User: The target is a type 11 methyltransferase from Verrucomicrobiota.

Target sequence: MATTTKKSTAEKKQASFKGPVLRSEAFARAQSKAKLRVVGPGGLRSLFEEAAKKAAVIPRHRLKENWLYLQTMLRLIGAHERREYRQVSEEDLLWIVTALNYLIDPVDLIPDMAPLVGFVDDAIVVEFVVEKTRKTLEDFMIWETVGVGKIK

Starting minibinder: VDVDEILERAENIKDDKEAIELLKELQEVLKSEKLSRIEMLMLMNTIANISSYIKYKVKRKNAKYMIKKLDKIQDRLIRRFERERRREE

Predicted structure:
């Protein structure tokens, strides 16, 4: 039986928490509230404002490549709220909103006041949602890049 | 040239000289055959930051030159990214 090089120790630790985080009450709550955020008046605007503040305190190295995707989620929600970008399925929009709901939820499995061990659950949720919505986020980045560079 | 450094500099462009240097560096980086998917996304974000600088801060005398250069870089990057994404699917 052939073996391959395993992932780093840090990646194995994050992977071991993935199941518990995705089965958590906090994740279920974030998911169940996503539709209300999308349809409620000012829901996406307040989500954007609250999530942007929380994202700013997450150490960039905790998210690695997903840091870029998280920033993209924020910009997509803002553009969607302003009715500037509507080329996203309801399913993917709800996943993006779920991730952002999780970030702003004050009831975490690992309190944000413990920065040495904090943000592991946030990183797991962001990574999971990126896996669900990668094409949508990348399509938005292309749209955003072309639109800002060419449209006056 | 480190793509992470380019992105970081683009997040706080100080003047037209730095913006023009970033455009030249982007053009050079796109000649490399060893750009990862994430590096290409970082370059898209860099383009967006330079575009914002052109829109709000650039001196009028430099705007046409920079817009022309940015358009070429953008087209090349997007075509490359789409080709790589399609190949990975």
């Amino acid at each position: 039986m052939a073996t391959t090089t395993k992932k780093s120790t840090a990646e194995k630790k994050q992977a071991s928490f993935k199941g518990p985080v995705l089965r958590s009450e906090a994740f279920a709550r974030a998911q169940s509230k996503a539709k209300l955020r999308v349809v409620g008046p000012g829901g996406l605007r307040s989500l954007f404002e609250e999530a942007a503040k929380k994202a700013a305190v997450i150490p960039r190295h905790r998210l690695k490549e997903n840091w870029l995707y998280l920033q993209t989620m924020l910009r997509l929600i803002g553009a969607h709220e302003r009715r500037e970008y509507r080329q996203v399925s309801e399913e993917d929009l709800l996943w993006i909103v779920t991730a952002l709901n999780y970030l702003i939820d004050p009831v975490d499995l690992i309190p944000d006041m413990a920065p040495l061990v904090g943000f592991v659950d946030d990183a797991i949720v962001v990574e999971f949602v990126v896996e669900k919505t990668r094409k949508t986020l990348e399509d938005f980045m292309i749209w955003e890049t072309v639109g800002v560079g060419k449209i006056k | 040239v480190d793509v992470d450094e380019i992105l970081e500099r683009a997040e706080n462009i100080k003047d037209d000289k730095e913006a023009i240097e970033l455009l030249k560096e982007l053009q050079e980086v796109l000649k490399s055959e060893k750009l990862s998917r994430i590096e290409m996304l970082m370059l898209m974000n860099t383009i967006a930051n330079i575009s914002s600088y052109i829109k709000y801060k650039v001196k009028r005398k430099n705007a046409k030159y920079m817009i022309k250069k940015l358009d070429k870089i953008q087209d090349r990057l997007i075509r490359r990214f789409e080709r790589e994404r399609r190949r990975e699917e």

The structures are computed models, and every effect on binding is predicted from them, not measured. What does I38L do to the binder?

Expert: It gives a predicted loss. Ile38, on the binder's third helix, rests against the target's Glu65 and Tyr69, while leucine keeps only Glu65. The two side chains are the same size, so the position of the branch may matter. The starting design remains the incumbent.

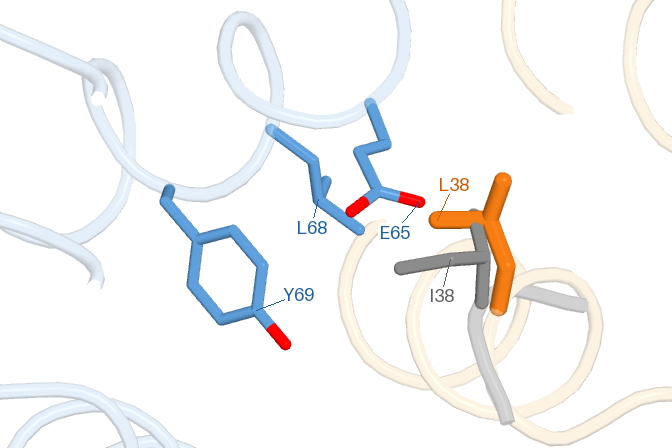
I38L beside Glu65, Leu68 and Tyr69, with the old side chain gray, the new one orange and target residues blue. Here and below, any dashes link polar atoms that lie close in one sampled model; a bond that most other predictions lack is treated as absent in the text.

User: What about F81L?

Expert: The predicted loss is large. Phe81, on helix 4, lies against the target's Glu138 and Ile142. With leucine the complex cannot be modeled reliably, so the new contacts are unknown, but a broad ring plausibly covers this surface better than a short, forked chain.

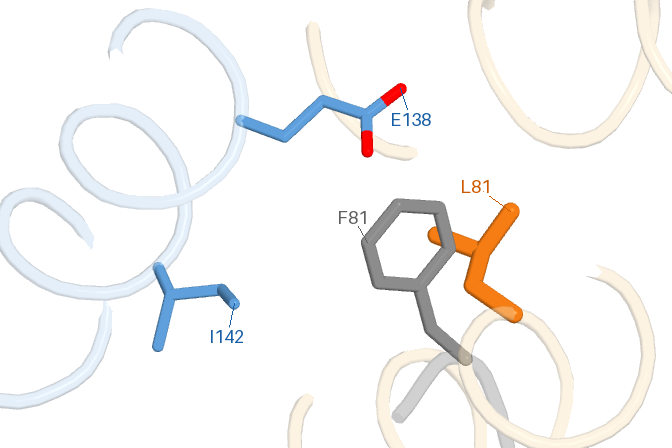
F81L with the target's Glu138 and Ile142.

User: How does the A48E mutant fare?

Expert: It comes out as a predicted loss. Ala48, on helix 3, only grazes the target's Val148. Glutamate makes fuller contact there but brings its negative charge near the target's Glu144, and the repulsion probably outweighs the extra packing.

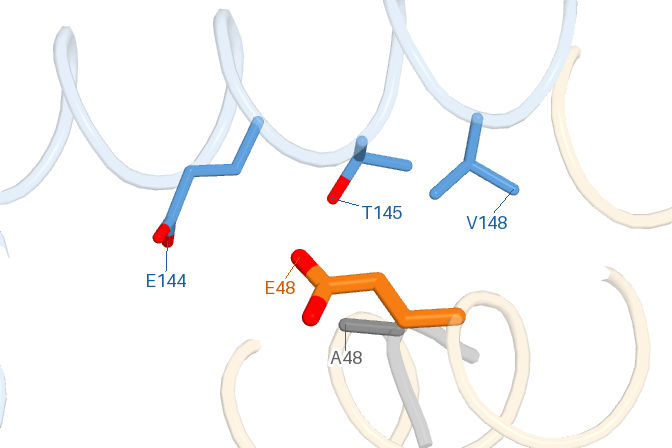
A48E near the target's Glu144, Thr145 and Val148.

User: And I38R?

Expert: This swap is a predicted loss. Arginine gives up isoleucine's packing against the target's Glu65 and Tyr69 and merely brushes Glu65 and Leu68, forming no salt bridge. A long, flexible, charged chain seems a poor substitute for a compact hydrophobic one here.

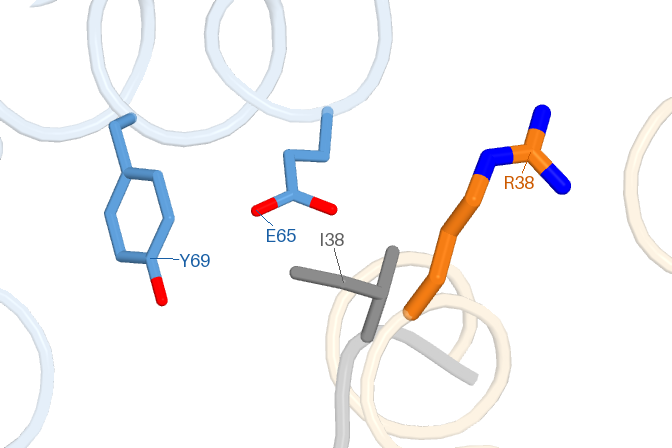
I38R with the target's Glu65 and Tyr69.

User: What happens with I78V?

Expert: The prediction is essentially unchanged, so the incumbent stays. Ile78, on helix 4, meets the target's Ile142 and Thr145, and the shorter valine reaches only Thr145. New contacts elsewhere, with the target's Gly149 and Ile151, may compensate.

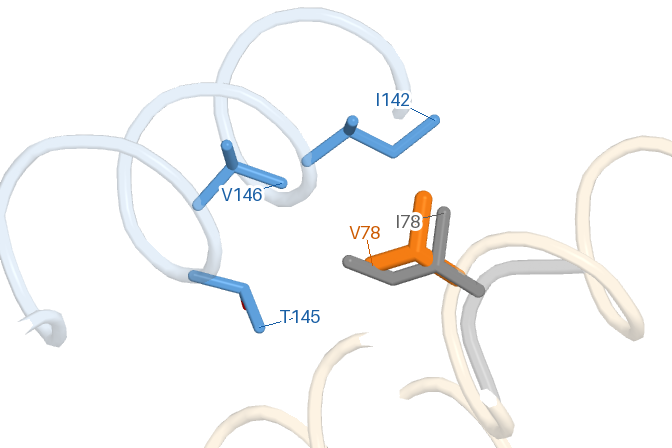
I78V alongside the target's Ile142, Thr145 and Val146.

User: What does A48Y do?

Expert: It brings a large predicted gain and becomes the incumbent. Where alanine hardly reaches the target's Val148, tyrosine lies against Arg75 and Glu144. The ring likely fills unused space along those long side chains without adding a negative charge. The gain comes even though the binder's Ile38 loses contact with Tyr69.

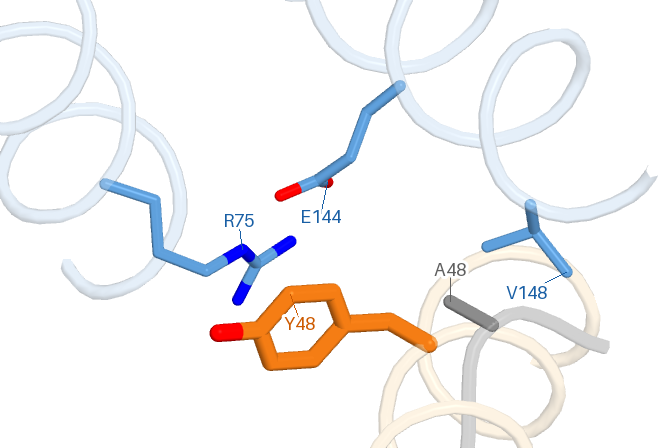
A48Y among the target's Arg75, Glu144 and Val148.

User: With Tyr48 in place, what about R37A?

Expert: A loss is predicted. Arg37, on helix 3, forms a salt bridge with the target's Glu138. Alanine has neither the charge nor the reach, and makes no lasting contact with the target.

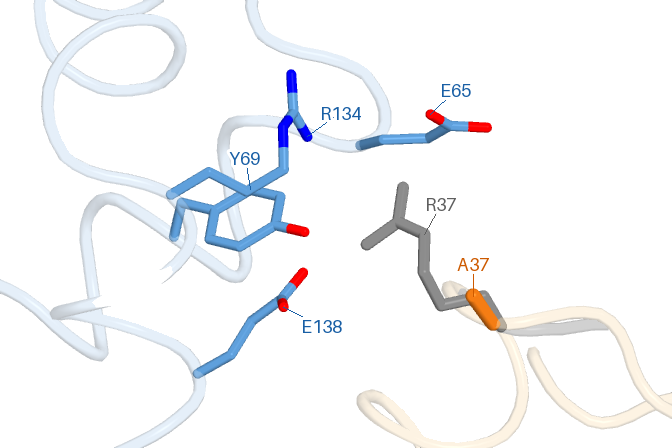
R37A with the target's Glu65, Tyr69, Arg134 and Glu138.

User: How does M44L compare with the incumbent?

Expert: It shows a predicted loss. Met44, on helix 3, spans the target's Met141, Ile142 and Thr145, whereas leucine holds only Met141. The binder's Ile78 also slips away from Thr145 and Val146. Methionine's long, unbranched chain probably follows this surface more closely.

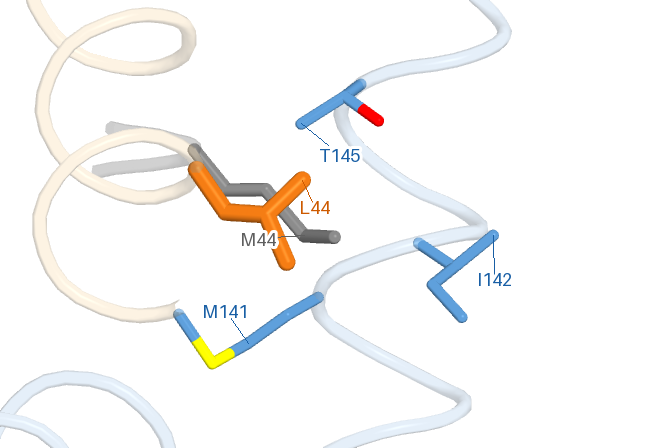
M44L against the target's Met141, Ile142 and Thr145.

User: And the R37N mutant?

Expert: That is a predicted loss too. Asparagine is polar but short and neutral, and the salt bridge to the target's Glu138 disappears with nothing stable in its place. Together with alanine, this suggests the position needs length and positive charge.

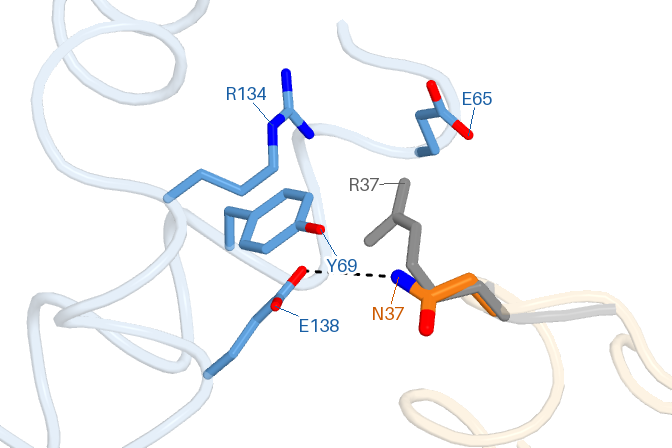
R37N with the target's Glu65, Tyr69, Arg134 and Glu138.

User: What comes of F81M?

Expert: The result is a predicted loss. Methionine keeps phenylalanine's contact with the target's Ile142 but drops Glu138. Neither it nor leucine matches the ring, which suggests that hydrophobicity alone is not enough and a wide, flat face matters.

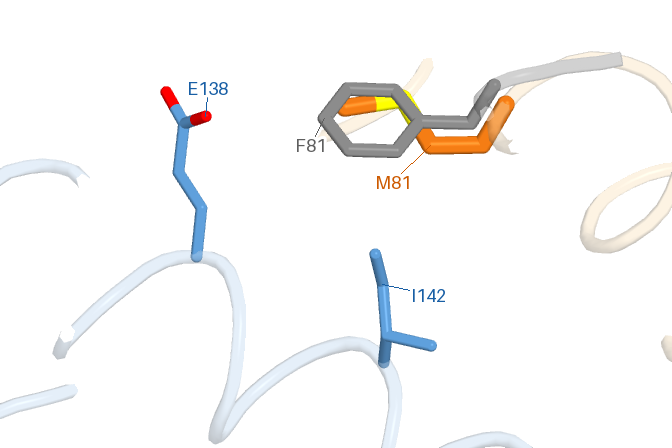
F81M beside the target's Glu138 and Ile142.

User: What about Y48W?

Expert: The prediction stays about level, and Tyr48 is kept. Tryptophan lies against the target's Arg75 and Glu144 as tyrosine does, and adds a hydrogen bond to Glu144 with no evident benefit. What the two share, a large aromatic ring, is probably what counts.

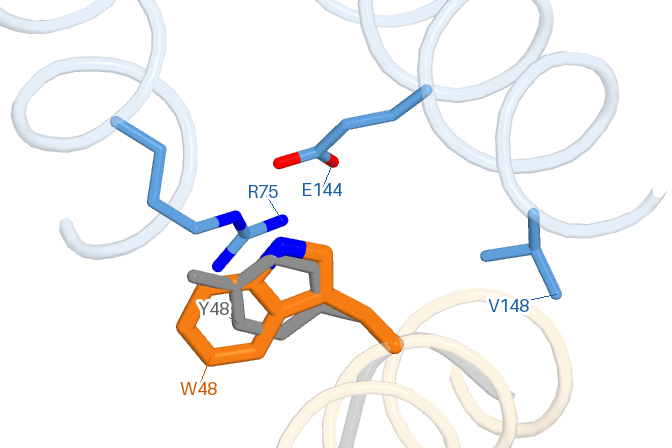
Y48W among the target's Arg75, Glu144 and Val148.

User: How does L41V fare?

Expert: It leads to a predicted loss. Leu41, on helix 3, nestles among the target's Tyr69, Glu138 and Met141. Valine retains only Met141, apparently too short to fill the space, and new contacts between other binder residues and the target's Leu68 do not make up for it.

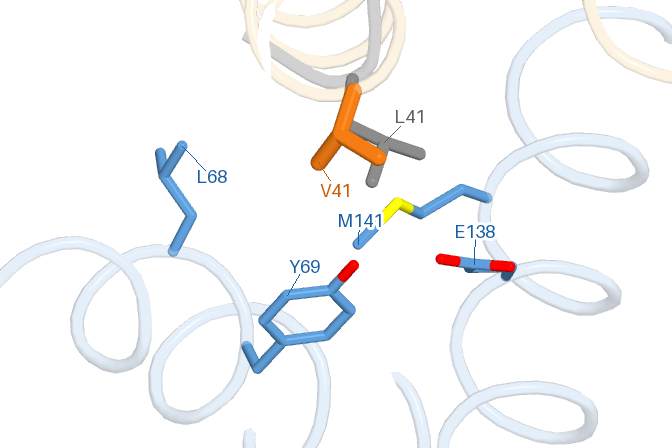
L41V with the target's Leu68, Tyr69, Glu138 and Met141.

User: What is the effect of M44V?

Expert: Here the models predict a large loss. Valine keeps the target's Met141 but gives up methionine's packing against Ile142 and Thr145, despite a backbone hydrogen bond to Thr145. As with leucine, the binder's Ile78 leaves Thr145 and Val146. Valine is shorter still and less suited to a helix, which may explain the steeper drop.

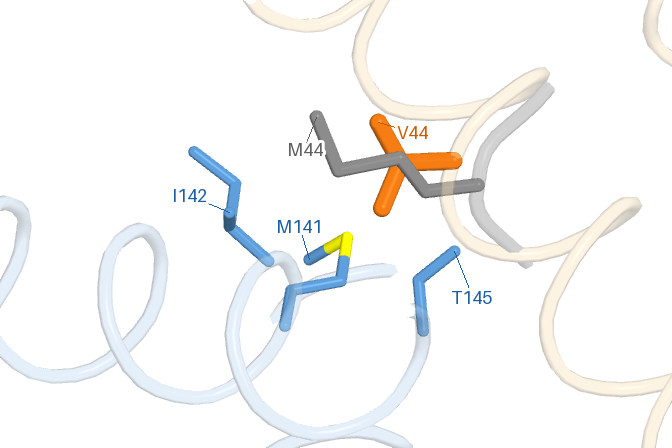
M44V against the target's Met141, Ile142 and Thr145.

User: And S51K?

Expert: This mutant delivers a predicted gain and takes over as the incumbent. Ser51, on helix 3, touches the target's Val148. Lysine keeps that contact and adds a hydrogen bond to the backbone of Thr145, plausibly because its long chain can carry an amino group to a carbonyl near the end of the target's helix.

The binder's Tyr48 also picks up Thr145 and Val148, and its Glu8 pairs with the target's Arg60, while its Ile78 and Asn45 give up some contacts. The new hydrogen bond may therefore be only part of the reason.

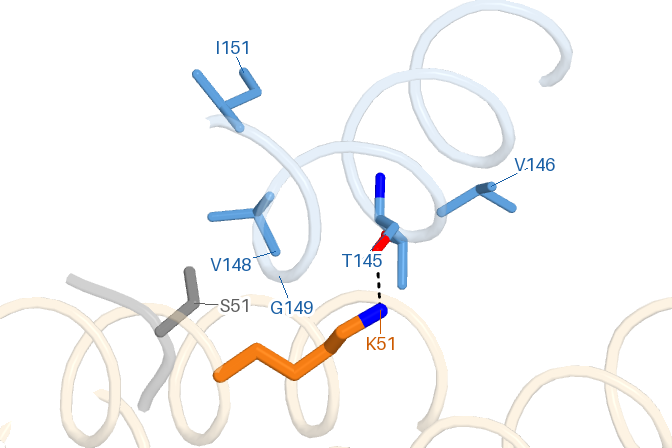
S51K near the target's Thr145, Val146, Val148, Gly149 and Ile151.

User: With Tyr48 and Lys51 carried forward, what does K55M do?

Expert: It makes no real predicted difference, so Lys55 stays. That lysine, on helix 3, has no consistent partner on the target, while methionine reaches Gly149 and Ile151. The salt bridge from the binder's Glu8 to Arg60 is lost, perhaps offsetting the added packing.

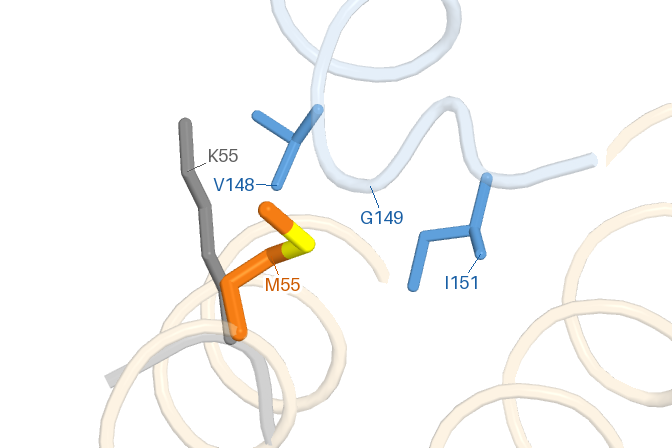
K55M with the target's Val148, Gly149 and Ile151.

User: What about E82D?

Expert: The predicted outcome is much the same, and the incumbent stands. Glu82, on helix 4, only skims the target's Ile142, as does aspartate. Shortening a side chain so loosely engaged, while keeping its charge, appears to matter little.

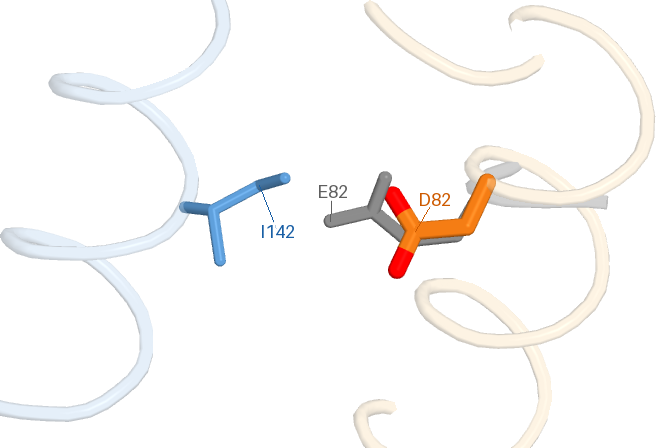
E82D beside the target's Ile142.

User: How does N45D turn out?

Expert: It registers a predicted loss. Asn45, on helix 3, sits against the target's Leu68. Aspartate trades that contact for a salt bridge with Arg75, but also comes close to Glu144. As with glutamate at position 48, repulsion from Glu144 is a likely cost.

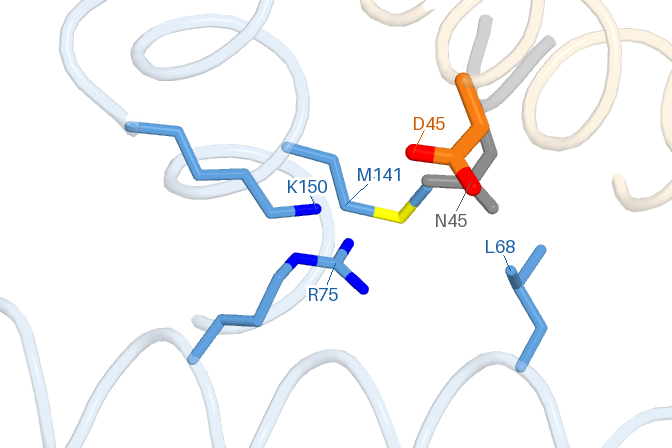
N45D with the target's Leu68, Arg75, Met141 and Lys150.

User: Which design is best overall, and what does this target want from a binder?

Expert: The best carries A48Y and S51K, a large predicted gain over the start, with a confidently modeled interface.

Final sequence: VDVDEILERAENIKDDKEAIELLKELQEVLKSEKLSRIEMLMLMNTIYNIKSYIKYKVKRKNAKYMIKKLDKIQDRLIRRFERERRREE

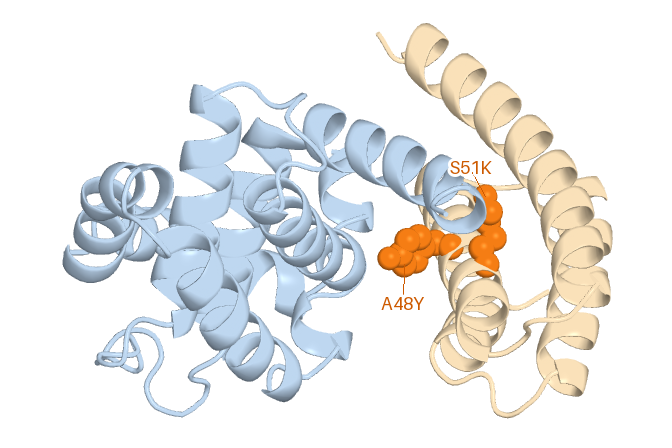
The final complex, with the target pale blue, the binder pale orange and the side chains changed from the start as orange spheres.

The predictions favor close packing along the target helix that runs from Glu138 through Met141 and Ile142 to Thr145. On the binder, that means leucine at 41, unbranched methionine at 44 and phenylalanine at 81, with isoleucine at 38 beside the target's Glu65. They also favor an aromatic ring, tyrosine or tryptophan, at 48 against Arg75 and Glu144, lysine at 51 reaching the backbone of Thr145, and arginine at 37 pairing with Glu138. Binder positions 55, 78 and 82 tolerate the swaps tried.

The models disfavor shorter or branched replacements at 41, 44 and 81, removing Arg37's salt bridge, and placing acidic side chains at 45 or 48 near the target's Glu144, even when one gains a salt bridge of its own.